# Shaping a minibinder for a cyanobacterial GST C-terminal domain

The target is a GST C-terminal domain-containing protein from Cyanophyceae, possibly represented here by just one domain. Its binding site is mostly helical, with aromatic and aliphatic side chains alongside a few polar and charged ones.

Target sequence: MRNTHGCEPSNWQIIDSYLYAPAILTIVIQRFIVPSQGGKTDEDKVKNAVAPAKTAVEAIEALAVASPYLLGSQVTLADFFLIPIFIYLLQAPEFEEIVAQTPKLRAWWDKANQLASVKKVCA

The binder has 68 residues and meets the site through its first and third helices.

Starting sequence: SFNEAELKLIINLAMTALARRAARRGKVDKKDLEEILKELKKILSPKEFKIVEKRLRKFYEAMIEEIN

This is the structural model for those sequences.
């Protein structure tokens, strides 16, 4: 019987199913969109989103290769999905706690944000 | 209208939505780009839309180039 290699979901499925909602729909929206529209951040919603966001990035970390891209030497849709999430999530004060145990994702980000195509979009 | 910080946030959320649709579809499809741009046109001024459209199309082109 094989170990978990063949049973693990792909990285984009983890991002879509587990990271997107706490990171984007809660933390980013509450920290950046709500105040930009004159509203007040719901601190309880943000606080409650940290644990699931942390769990999601740690699951992505477990699958990450970071050599130099998320899943290996080639860019995949998982890289393009995670990059814009990281661009905004890293600006939230909650980011450091969320990625505290994800050194491969930090190494990945150091390289991924330097992609010529990403620099053109982010400039 | 939106200020510069808000436009950057809108651009980022549009890129995320495009990448999400591409991942769910299993390929990068121009139809998803055009649908997102159509919705953005409804909430953005013409000047704001041009800024956002330019950035989103560059992201789309990057996805096409890198993912084939």

Every structure here is computed, and each effect on binding is a judgment drawn from a predicted interface rather than a measurement. All substitutions are in the binder, and each step is made from, and compared with, the best design so far.

## 1. L9Y, N12L, I67L

Binder L9 touches target I33 and Y88, N12 touches target P84 and Y88, and I67 covers target V75, T76, L77 and F80. What do L9Y, N12L and I67L change?

The prediction stays about level, so the starting design is kept. Y9 trades target I33 for F32, L12 meets target I87 and Y88 but loses a hydrogen bond to the P84 backbone, and L67 keeps the same partners. Gains and losses may cancel.

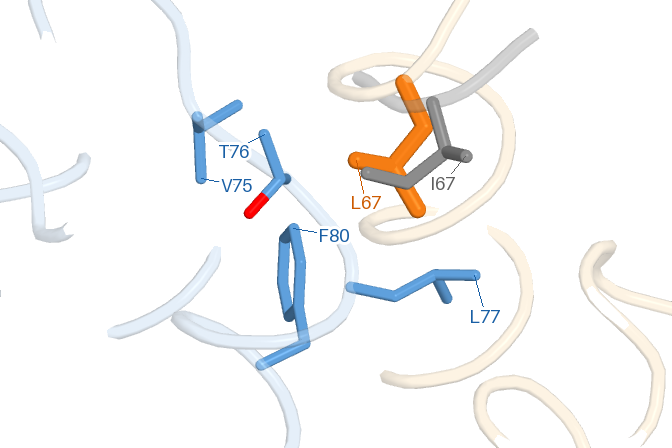
I67L beside target V75, T76, L77 and F80, with the old side chain gray, the new one orange and target residues blue. In every panel, a dashed line is a polar contact in that particular model; the text follows the consensus of the predictions, so the two can differ.

## 2. N12K, M15L, I67V

Binder N12 and M15 share target P84, with M15 also reaching V121, while I67 lies along target V75 to L77. How do N12K, M15L and I67V fare?

The modelled interaction gets weaker, with no reliable placement of the binder. A charge beside nonpolar rings or a shorter side chain at 67 could be responsible.

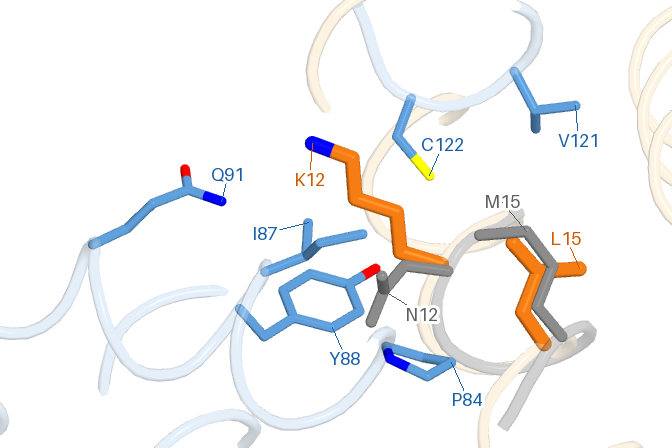
N12K and M15L near target P84, Y88 and V121.

## 3. L9K, A23L, R24M

Binder L9 rests on target I33 and Y88. A23 and R24 touch target W12, and R24 forms a salt bridge with target D16. What follows from L9K, A23L and R24M?

The variant underperforms in silico, and its contacts are uncertain. Plausibly, lysine suits the nonpolar patch poorly, or the salt bridge is missed.

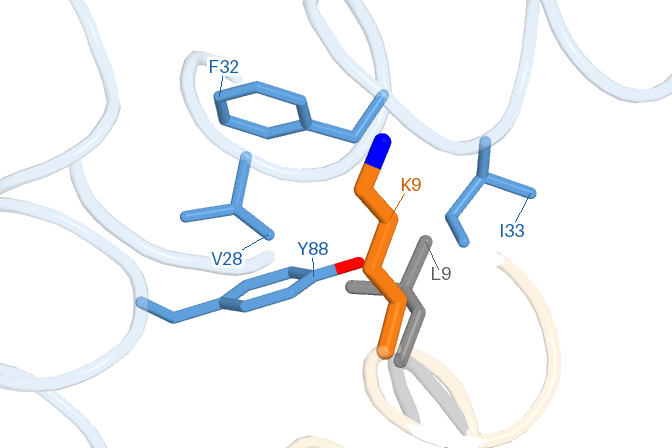
L9K among target V28, F32, I33 and Y88.

## 4. N12G, R24Y

Binder N12 hydrogen-bonds to the backbone of target P84, and R24 pairs with target D16. Can N12G and R24Y stand in?

This pair comes out behind in the prediction, without a settled pose. Glycine may loosen the helix, and tyrosine cannot supply arginine's charge.

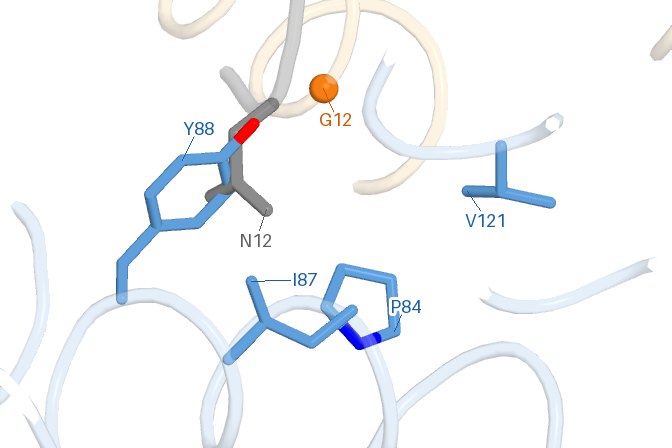
N12G near target P84, I87, Y88 and V121.

## 5. A23I, E66M

Binder A23 touches target W12, while E66 lies against target V75 and F80. What happens with the more hydrophobic A23I and E66M?

Predicted binding is essentially unchanged, and neither is kept. I23 reaches target W12, L77 and F81, and M66 adds target S117. However, binder N12 and R55 lose hydrogen bonds to the target backbone, perhaps offsetting the extra packing.

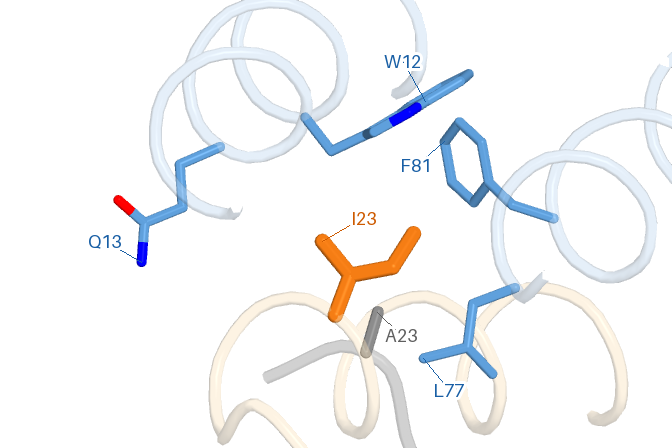
A23I beside target W12, Q13, L77 and F81.

## 6. K8F, A22Y, R55W

Binder K8 grazes target Y88, A22 touches target L77, and R55 hydrogen-bonds to the target backbone at V121 and A123. How are the aromatic substitutions K8F, A22Y and R55W received?

They are predicted to diminish binding sharply, and no dependable complex emerges. The rings may be too bulky, and tryptophan may fail to reproduce arginine's hydrogen bonds.

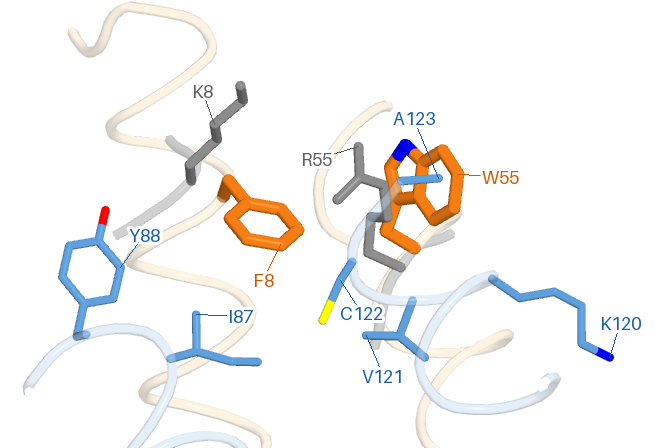
R55W and K8F laid onto the earlier design's pose, near target Y88, V121 and A123.

## 7. A19G, A23P, R24L

In the binder's first helix, A19 sits against target F80 and F81, A23 against target W12, and R24 against target W12 and D16. Where do A19G, A23P and R24L lead?

The design scores far below the best so far in the prediction, with its placement unresolved. Glycine and proline probably destabilize the helix, while leucine cannot form a salt bridge.

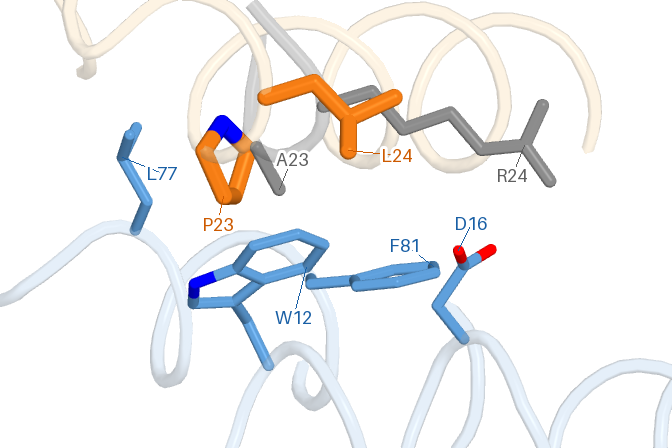
A23P and R24L overlaid on the earlier pose, with target W12, D16, L77 and F81.

## 8. R55D, E66M

Binder R55 bonds to the backbone of target V121 and A123, and E66 contacts target V75 and F80. What about R55D with E66M?

The computed interaction weakens, leaving no trustworthy pose. Since E66M is tolerated in step 5, suspicion falls on aspartate, which cannot donate hydrogen bonds to backbone carbonyls.

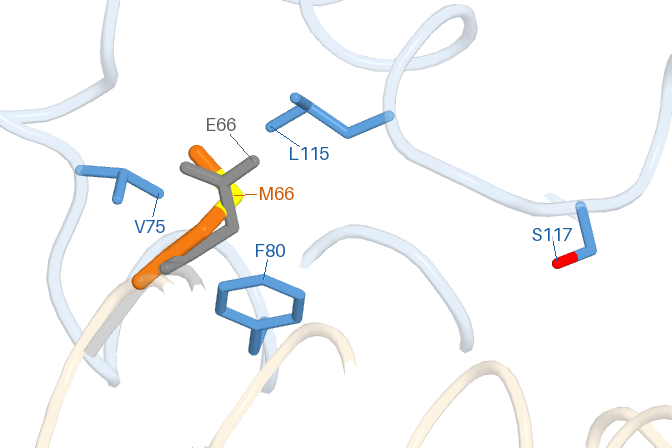
E66M near target V75, F80, L115 and S117.

## 9. R20I, A23L, A62M

Binder R20 forms a salt bridge with target D16 and leans on F81. A23 touches target W12, and A62 touches target F80 and S117. How do R20I, A23L and A62M compare?

They underperform badly in silico, and the contacts cannot be read. Losing the charge pair or crowding position 62 are both plausible causes.

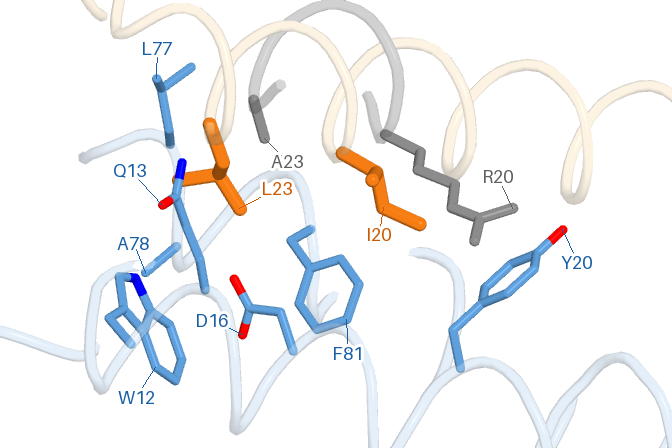
A23L and R20I with target W12, D16, Y20, L77 and F81.

## 10. G26V, I67E

G26, in a binder loop, brushes target L77, while I67 nestles against target V75, T76, L77 and F80. What is the effect of G26V and I67E?

The modelled interaction gets much weaker, and the pose is uncertain. Glutamate probably pays for facing a largely nonpolar patch, though valine might also strain the loop.

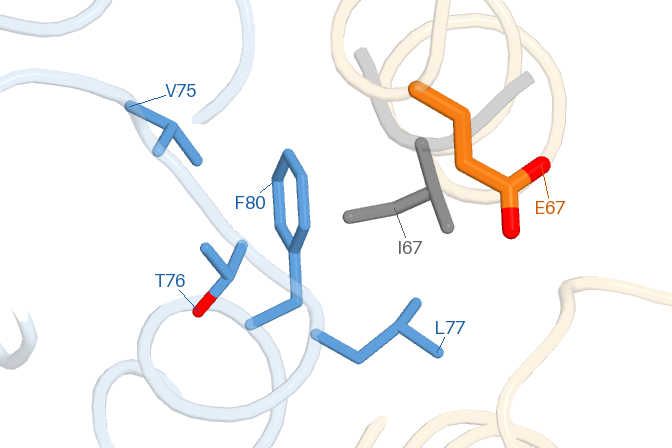
I67E against target V75, T76, L77 and F80.

## 11. A23E, E66Q

With binder A23 on target W12 and E66 on target V75 and F80, what happens when A23E and E66Q relocate a negative charge?

The variant falls far behind in the prediction and finds no clear position. Glutamine is a mild change, so the likelier problem is glutamate near hydrophobic side chains and target D16.

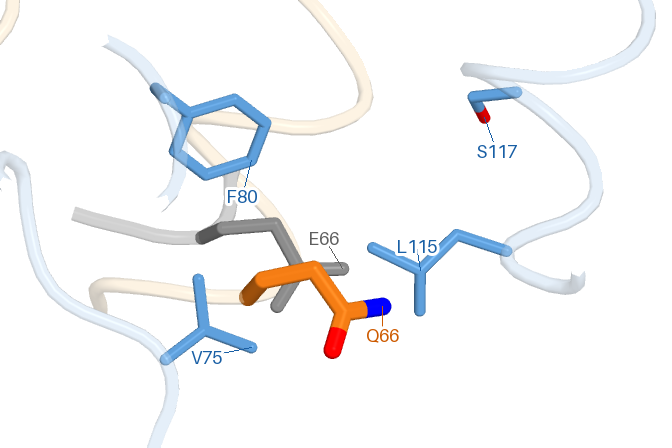
E66Q beside target V75, F80, L115 and S117.

## 12. N12L, A23L, E66N

Binder N12 contacts target P84 and Y88, A23 contacts target W12, and E66 contacts target V75 and F80. Do N12L, A23L and E66N shift the balance?

The result is roughly a tie in silico, so the starting design remains. L12 keeps target P84 and Y88, L23 adds target L77 and F81, and N66 keeps its partners. The contacts do not explain why broader packing brings no gain.

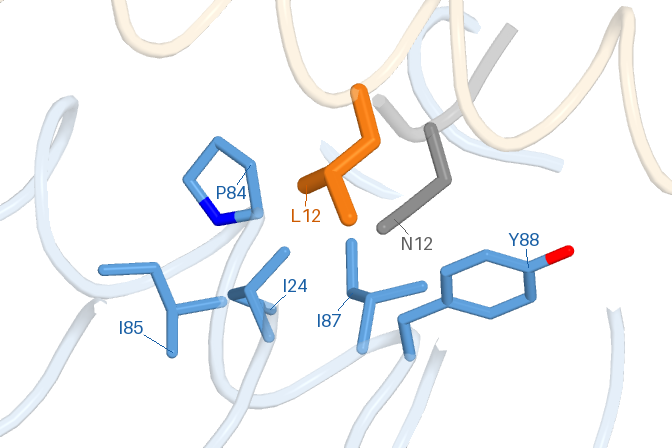
N12L among target I24, P84, I85, I87 and Y88.

## 13. A19M, R20H

Binder A19 faces target F80 and F81, and R20 pairs with target D16. What comes of A19M and R20H?

Predicted binding drops steeply, with no convincing arrangement of the chains. Methionine may not fit where alanine does, and histidine, shorter and mostly neutral, is probably a poor partner for aspartate.

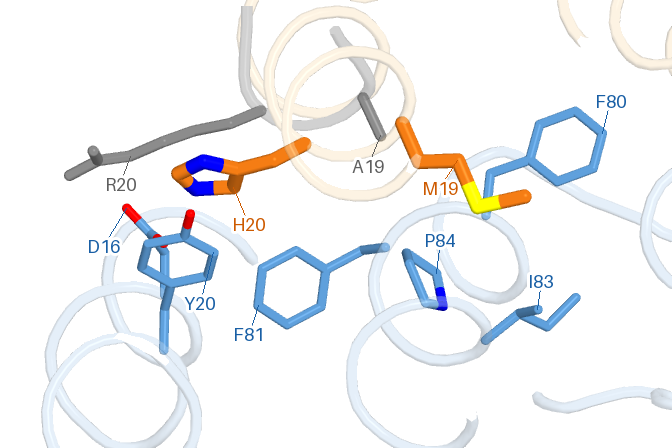
R20H and A19M near target D16, Y20, F80 and F81.

## 14. R55E, F59L

Binder R55 bonds to the target backbone at V121 and A123, and F59 rests on target F80 and V121. How does the interface respond to R55E and F59L?

The modelled interaction becomes far weaker, and its geometry is unclear. As in step 8, an acid at 55 may be unwelcome, but losing the aromatic ring could also matter.

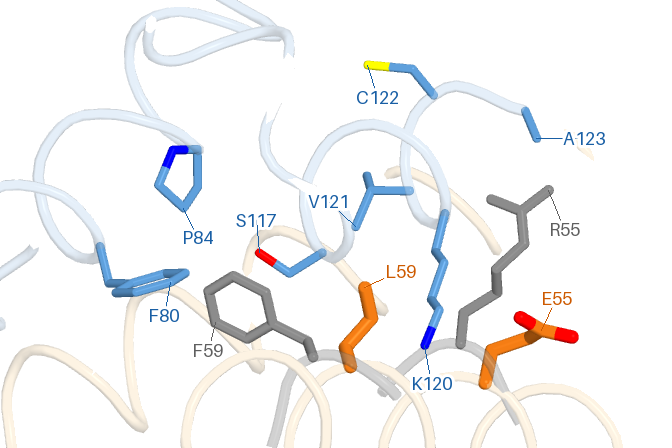
F59L and R55E with target F80, P84, V121 and A123.

## 15. E6D, R24E, K27N

Binder E6 hydrogen-bonds to target S36, R24 pairs with target D16, and K27 skims target L77. What do E6D, R24E and K27N bring?

Together they are predicted to diminish binding greatly, and no firm pose results. Charge reversal at 24 likely turns attraction to target D16 into repulsion, although it is not tested alone.

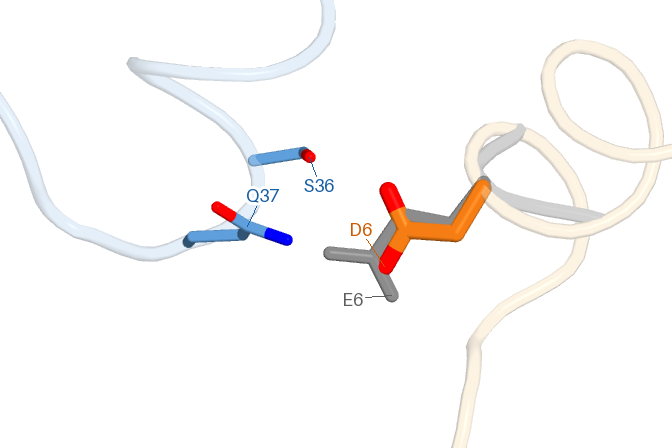
E6D superimposed on the earlier pose, beside target S36 and Q37.

## 16. A22I, R55H

Binder A22 touches target L77, and R55 reaches the backbone of target V121 and A123. Where do A22I and R55H land?

They score well below the best design so far in silico, without interpretable contacts. Isoleucine may crowd target L77, or histidine may fall short of the backbone.

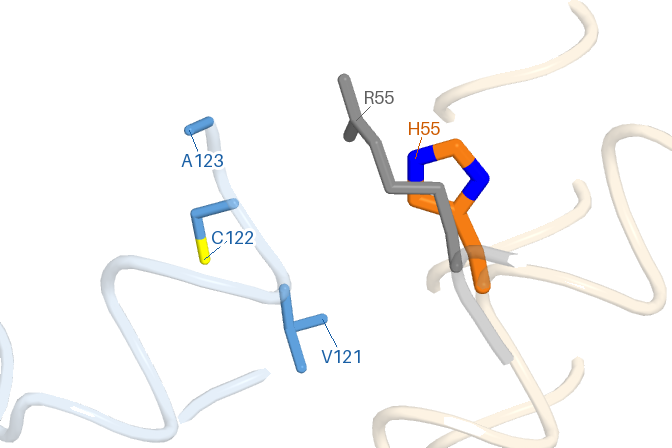
R55H near target V121, C122 and A123.

## 17. N12L, A23I

Binder N12 bonds to the backbone of target P84 and touches Y88, while A23 meets target W12. What do N12L and A23I do as a pair?

They are predicted to boost binding greatly, and both are carried forward. L12 contacts target I24, P84 and Y88, and I23 spans target W12, L77 and F81. Binder T16 gains a hydrogen bond to target Y20 and F59 reaches target P84, though R55 loses its bond to target A123.

Filling both hydrophobic patches may seat the first helix better. Each substitution also appears in a level result (steps 1, 5 and 12), so the benefit seems to depend on the combination or on leaving other positions unchanged.

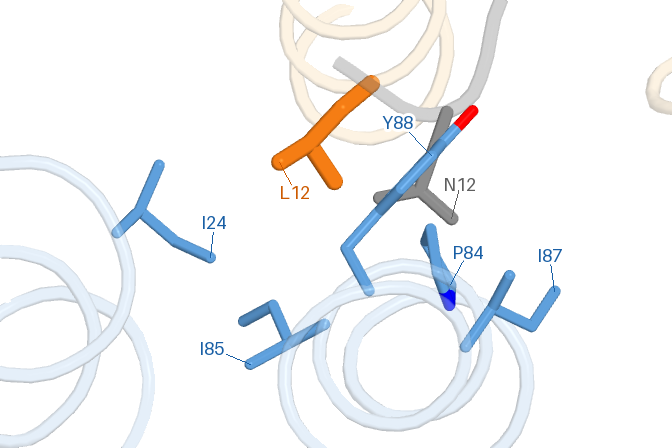
N12L with target I24, P84, I85, I87 and Y88.

## 18. K8N, M15L, K58I

Binder K8 now lies against target Y88 and hydrogen-bonds to it through its own backbone. M15 touches target P84 and V121, and K58 only grazes target K120 and V121. What do K8N, M15L and K58I produce?

The variant outperforms the step 17 design in silico, and all three are kept. N8 preserves the contacts with target Y88, L15 retains only target P84, and I58 settles against target K120 and V121. That new packing may explain the gain, but no substitution is isolated.

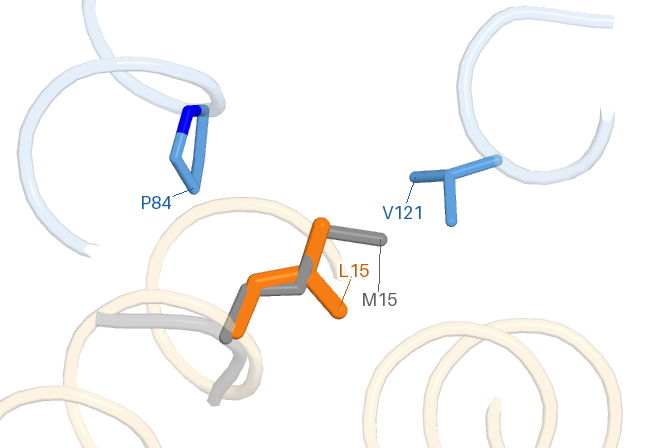
M15L beside target P84 and V121.

## The resulting design

The overall best comes from step 18. It carries K8N, N12L, M15L, A23I and K58I, has a confidently modelled interface, and comes out far ahead of the start in the prediction.

Final sequence: SFNEAELNLIILLALTALARRAIRRGKVDKKDLEEILKELKKILSPKEFKIVEKRLRIFYEAMIEEIN

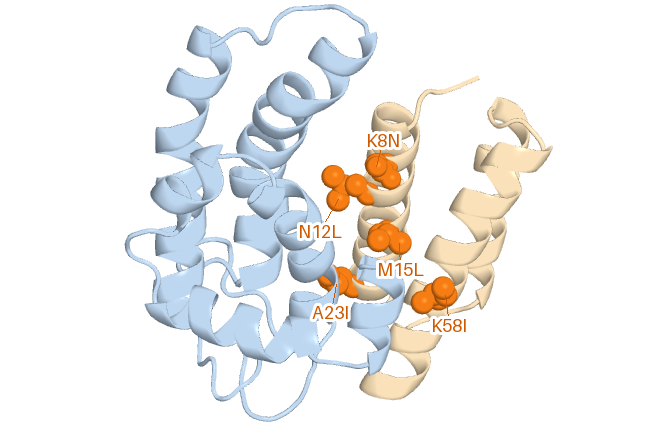
The final complex, with the target pale blue, the binder pale orange and side chains that differ from the start as orange spheres.

## What this target wants

The predictions favor branched hydrophobic residues together on the binder's first helix: leucine at 12 against target I24, P84 and Y88, and isoleucine at 23 against target W12, L77 and F81. On the third helix, they favor nonpolar packing, with F59, M63 and I67 around target F80, and possibly I58 against target K120 and V121.

They also favor keeping binder R20 and R24 for salt bridges to target D16, R55 for the target backbone, and small side chains at 19, 22 and 62. Binder position 66 appears more tolerant.

Designs fare worse in silico with acids at binder positions 23, 24, 55 or 67, lysine at 9 or 12, or glycine or proline within the first helix. Because the substitutions come in groups, each of these preferences remains an inference.